The antibody Fv covers a mixed surface on a bacterial DUF2750 domain-containing protein: a helical stretch where acidic and basic side chains surround a tryptophan, together with neighbouring loops and parts of strands. All structures and binding outcomes here are predicted, not measured.

Target: MSVAGAQAEAFYSELLDGGAVFTVRDDRGYPAPQNGSGQRAQPFWSKRSRAEHIVDSVPAYGGFDVVEIDGERWRERWLPGLEKDGIHVGLNWSGDDATGYDLPPADVLRNLDARAGSLD

Starting Fv: VH: QVELVQSGAEVKKPGESLKISCKGSGYTRVFNLLGWVRQAPGKGLEWMGEISLNLLKAEYSPSFQGQVTISADKSISTAYLQWSSLKASDTAMYYCAREDLDSEELVYWGQGTLVTVSS VL: DIALTQPASVSGSPGQSITISCTGTSSDVGLLKYVSWYQQHPGKAPKLMIYEVSKRPSGVSNRFSGSKSGNTASLTISGLQAEDEADYYCSSYVEVLGIRVFGGGTKLTVL

In silico complex, binder last:
């Protein structure tokens, strides 16, 4: 499993366990950088410590504050809103450049539902 | 700082067309959605619909589907609300509004555009 | 039908507490799950006072509080002041339809 694949898998399990997601913002709002194909994605992390590490270690993120979003609210308001705005979900981006997988919000919701069903 | 500046008041006759505008700050951030809210004189607030300035795709409240057109020009960060044939019942204050990213509620409002339709 | 019902008017005297109700017509769509409240003075755009049932935005007085019980949300204003005289709207996002709904509004008069 690639590093990005492992981080995406950890995202789902940690969110289902902890019930929250984390992102970053400043006074201008939440960043949604473009990937190599031009697709914009907002980064989310499944633990506060993951987001804080990025803020502390990746210069492009050094000016942001970590924000916690309740997992149920995220699924019910954020994912539909991002879908309407054409923004993908970045899943536990990591490393010196804060990179990783991004997926459409609908796919993320499907993946969460599949894993929640497995847990009984 | 987010600002929304609307076009000026309009006095029109029934059957005329109209396009009003709402110019906002250009953002590279998420939730680049701009909504329209109607308030008829002495009446309550009605959400009409919204448009993504990223996708240029509008969504409408069922009550307003087919009644108005919401569009945008991304290059100048401007959304529009348009009627092909005004009715007297279109007389109202029209606000554009955007969600605040923390609350996901309408925190940023334009000053309003008063549209008066009378013969 | 999806609707948020508010009383047309309420009144109180300076220093009193008042409560404005907002009742949903359908529990199947979670209409009151993320209720918000807006204040509107004459000739002005609405201002967000409460979101997510009970949260206050920065800069909103702690005299304003929100709660929910069953299919009714409530806005409570304590220590009424003259400047609280305004129209108040509850609002909710209907997730299934992707739309926003406002209540009919309540005129608060401070006597």

Numbering is sequential along each chain. H: and L: mark the heavy and light chains, and target residues carry no prefix. Each mutant is built on, and compared with, the best design so far, the incumbent.

## H:D102A

Relative to the incumbent, H:D102A is predicted to bind worse. The aspartate in CDR-H3 forms a salt bridge with R25 and a hydrogen bond to Y30. Alanine can make neither, which plausibly explains the loss, although the mutant cannot be placed reliably.

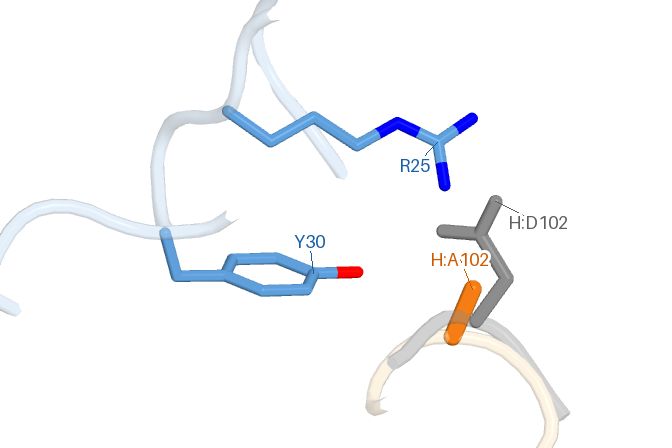
H:D102A beside R25 and Y30, with the old side chain gray, the new one orange and target residues blue. These views use one predicted model apiece and draw its polar contacts as dashes; the text follows the consensus of the predictions, so the two can differ.

## H:S103G + L:G98R

When H:S103G + L:G98R is introduced, predicted binding is essentially unchanged, and the incumbent stays. Backbone hydrogen bonds from H:S103 to R73 and L:G98 to K84 disappear, as do two hydrogen bonds from H:E104. The new arginine lies against K84, which may compensate.

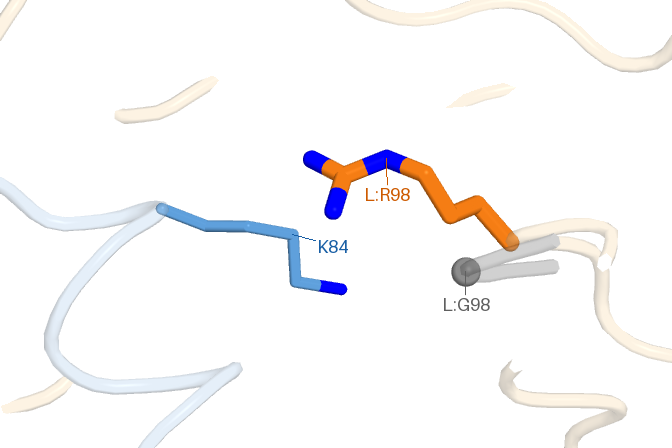
L:G98R next to K84.

## H:S52Y + H:L55T

With H:S52Y + H:L55T, modelled binding appears unaffected, so neither substitution is kept. In CDR-H2, tyrosine trades serine's hydrogen bond to D85 for packing against K84 and D85. Threonine loses leucine's contact with G86 but adds a backbone hydrogen bond to D85. H:F31 also leaves W78, G81 and L82, so gains and losses may cancel.

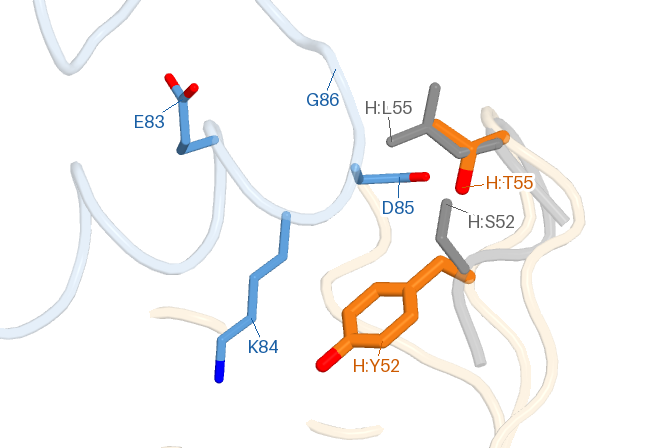
H:S52Y + H:L55T against K84, D85 and G86.

## H:R29H

Compared with the incumbent, H:R29H is predicted to bind worse. This CDR-H1 arginine pairs with D26, lies across Y30, P31 and F64, and makes a backbone hydrogen bond to R40. The mutant's pose is uncertain, but a short, rigid ring may fit this loop less well than a flexible side chain.

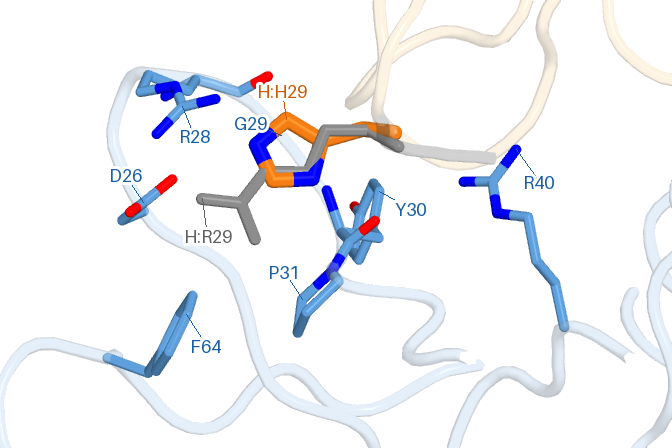
H:R29H among D26, Y30, P31, R40 and F64.

## H:L55W

Introducing H:L55W greatly weakens predicted binding. Leucine rests on D85 and G86, where the helix gives way to a loop. No dependable pose emerges for tryptophan, which may simply be too bulky for this corner.

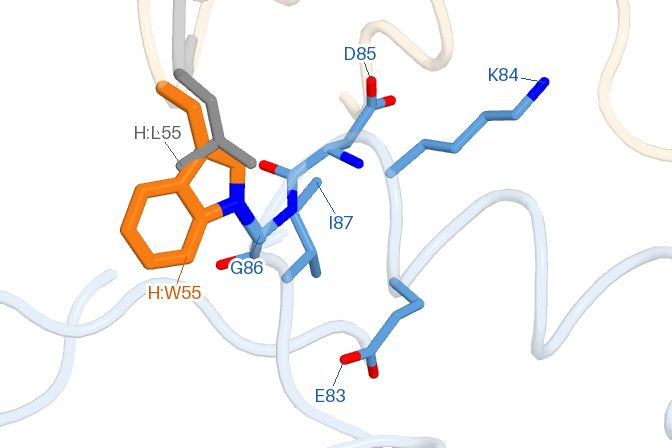
H:L55W beside the stretch from E83 to I87.

## H:S52N + L:Y34L

In the presence of H:S52N + L:Y34L, computed binding appears diminished. The serine hydrogen-bonds to D85, while the CDR-L1 tyrosine leans on R73 and hydrogen-bonds to E76. Leucine lacks the hydroxyl for that bond, but with two substitutions and an unresolved pose, neither can be singled out.

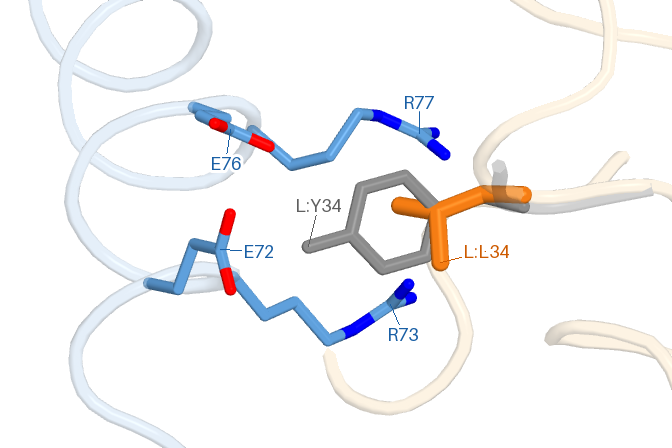
L:Y34L laid onto the incumbent's pose, near R73, E76 and R77.

## H:S52D

Relative to the incumbent, H:S52D is expected to bind far worse. A carboxylate replaces the hydroxyl that bonds to D85. The mutant has no trustworthy placement, but repulsion between the acids seems likelier than crowding, since the much larger tyrosine is tolerated alongside H:L55T.

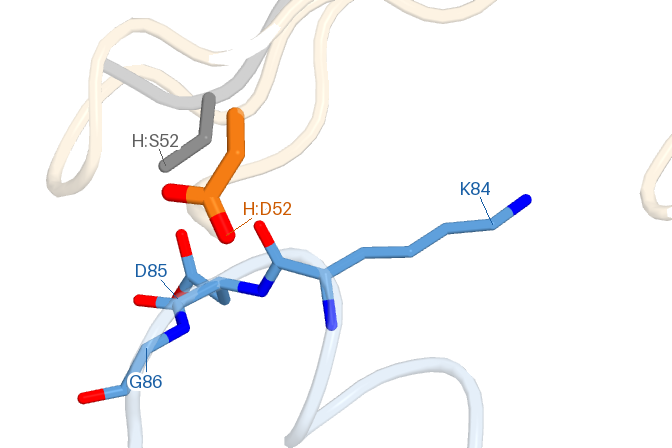
H:S52D laid onto the incumbent's pose, facing K84, D85 and G86.

## H:N54E + H:E99Q

When H:N54E + H:E99Q is introduced, predicted binding weakens. H:N54 hydrogen-bonds to R40 and to both the side chain and backbone of D85, whereas H:E99 only grazes R77. Swapping a donor for an acid beside D85 is a plausible cause, but the substitutions are not separated and their new contacts are unknown.

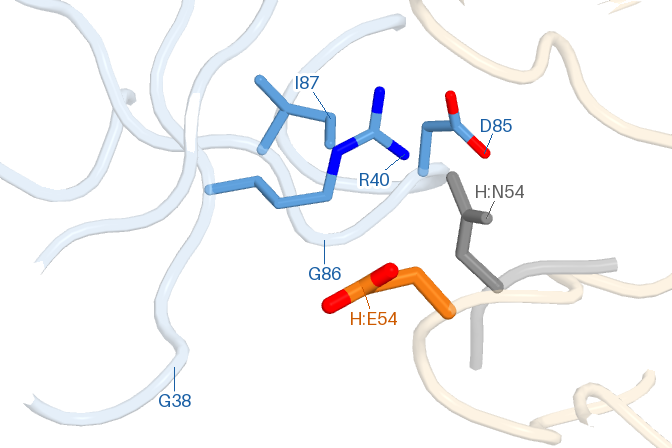
H:N54E near R40, D85 and G86.

## H:E50D + H:L101I

With H:E50D + H:L101I, modelled binding appears unaffected, and the pair is dropped. The shorter acid keeps the salt bridge to K84, and isoleucine keeps the contact with Y30 while also touching W78. Hydrogen bonds from H:E104 to W78 and L:Y93 to K84 are lost, perhaps offsetting that extra packing.

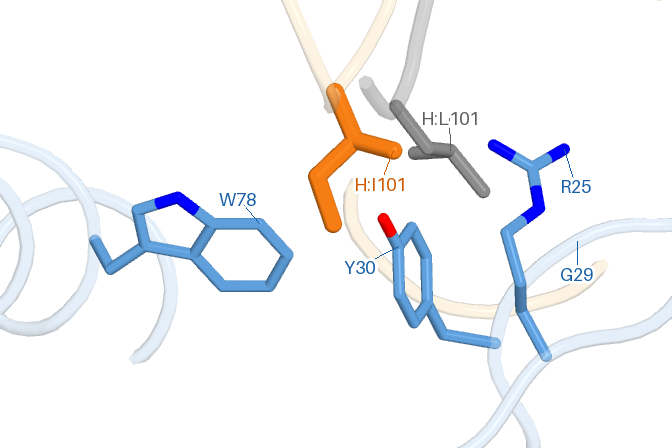
H:L101I beside Y30 and W78.

## H:L55D

Against the incumbent, H:L55D is predicted to bind far worse. Aspartate removes the nonpolar surface that covers D85 and G86 and would put a negative charge beside D85. Repulsion is a reasonable inference, though there is no convincing model of the complex to confirm it.

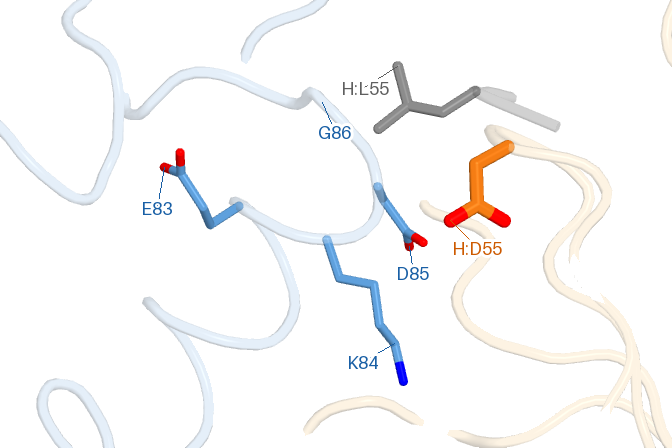
H:L55D near E83, K84, D85 and G86.

## L:E95V

When L:E95V is introduced, predicted binding improves greatly, and this mutant becomes the incumbent. The CDR-L3 glutamate presses against E76, acid against acid. Valine keeps the packing without the charge, and that relief apparently outweighs H:E104 losing its salt bridge to R77 and hydrogen bond to W78.

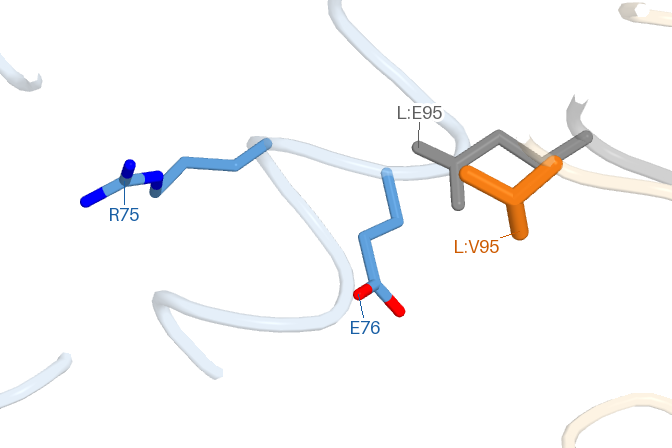
L:E95V next to R75 and E76.

## H:L55I + L:R100Y

In the presence of H:L55I + L:R100Y, computed binding appears enhanced, and both are carried forward. Isoleucine covers D85 and G86 as leucine does. In CDR-L3, an arginine close to the positive R77 becomes a tyrosine that hydrogen-bonds to it. Removing that repulsion makes chemical sense, but the gain can only be assigned to the pair.

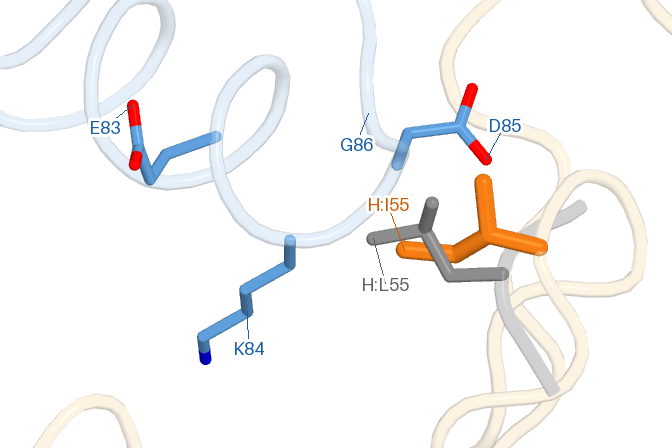
H:L55I against D85 and G86.

## H:E104L

Relative to the incumbent, H:E104L is predicted to bind far better, and takes its place. Glutamate's salt bridge to R73 and hydrogen bond to W78 go, while leucine keeps the packing against R73, R77 and W78 and the backbone hydrogen bond to R77. The indole and the arginines' aliphatic stems probably form a greasy site, where desolvating a carboxylate costs more than its polar contacts repay.

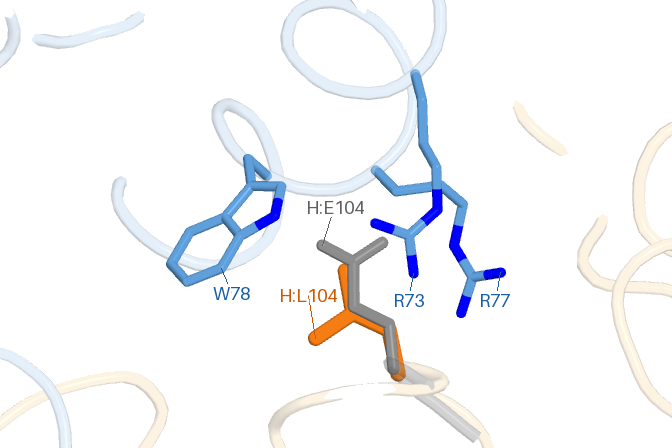
H:E104L among R73, R77 and W78.

## H:V30D

Introducing H:V30D weakens predicted binding. Valine nestles against Y30, Q42 and I87, whereas aspartate makes only a hydrogen bond to the Y30 backbone. H:R29 also loses its packing with Y30, and H:F31 its backbone bond to D85. A charge seems poorly suited to this partly nonpolar patch.

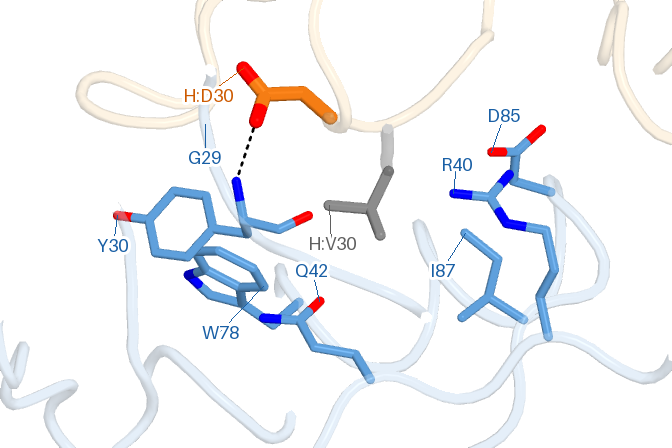
H:V30D near Y30, Q42 and I87.

## H:R29L + H:V30G

With H:R29L + H:V30G, modelled binding appears unaffected, so the incumbent remains. The D26 salt bridge and valine's packing are lost, but leucine lies along R28 to P31, and CDR-H1 forms main-chain hydrogen bonds with R28 and Y30. These may offer an equivalent grip on the loop.

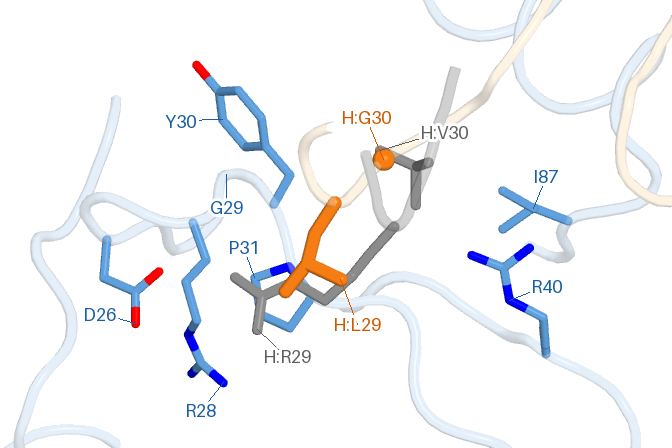
H:R29L + H:V30G beside D26, R28, Y30 and P31.

## H:N32P

Compared with the incumbent, H:N32P is expected to bind worse. A backbone hydrogen bond to D85 gives way to simple packing, consistent with proline lacking an amide hydrogen. H:R29 loses its bond to G29 and H:V30 its contact with Q42, suggesting that the ring also shifts CDR-H1.

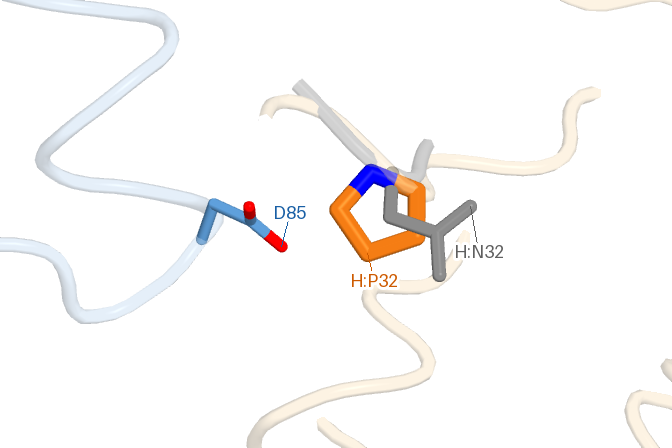
H:N32P next to D85.

## H:L104D

When H:L104D is introduced, predicted binding weakens, and leucine stays. Aspartate forms a salt bridge with R73 and still holds R77, but gives up packing against R73 and W78. Both acids therefore trail leucine, which supports a preference for nonpolar contact here.

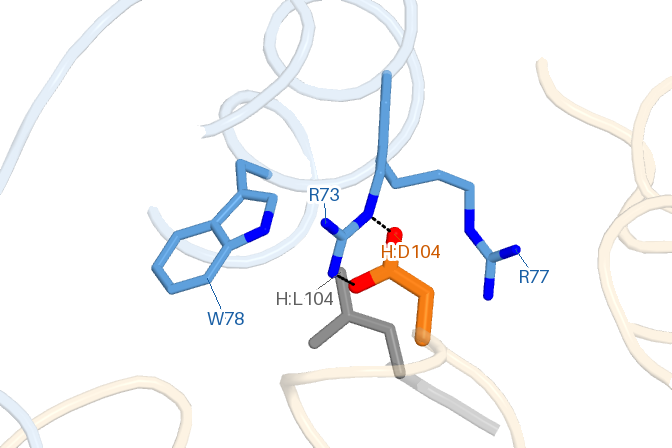
H:L104D among R73, R77 and W78.

## The best design

The best design carries H:L55I + H:E104L + L:E95V + L:R100Y. It is predicted to bind far better than the start, with a confidently modelled interface.

Final Fv: VH: QVELVQSGAEVKKPGESLKISCKGSGYTRVFNLLGWVRQAPGKGLEWMGEISLNILKAEYSPSFQGQVTISADKSISTAYLQWSSLKASDTAMYYCAREDLDSLELVYWGQGTLVTVSS VL: DIALTQPASVSGSPGQSITISCTGTSSDVGLLKYVSWYQQHPGKAPKLMIYEVSKRPSGVSNRFSGSKSGNTASLTISGLQAEDEADYYCSSYVVVLGIYVFGGGTKLTVL

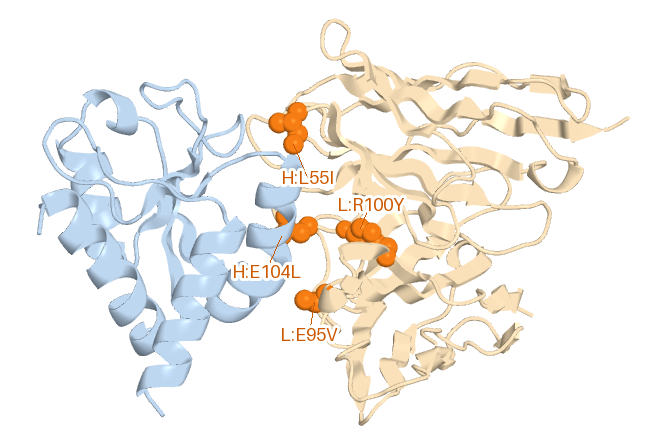
The final complex, with the target pale blue, the binder pale orange and side chains that differ from the start as orange spheres.

## What the target wants

The predictions most clearly favor nonpolar side chains over acids at two positions: H:L104 against R73, R77 and W78, and L:V95 against E76. They also favor L:Y100 beside R77 together with H:I55 over D85 and G86.

Around these, the preferred model matches charges, pairing H:D102 with R25, H:E50 with K84, H:E105 with R77, L:E52 with R73, and L:K33 with E72 and E76. Of these, only H:D102 is tested alone. D85 is held by neutral hydrogen-bonding groups from H:S52, H:N54 and the CDR-H1 backbone. The Y30 loop accepts either H:R29 with H:V30 or H:L29 with H:G30.

The predictions argue against acids near D85, especially at H:52 and H:55, and against aspartate at H:30. They likewise disfavor tryptophan at H:55, histidine at H:29, proline at H:32 and alanine at H:102.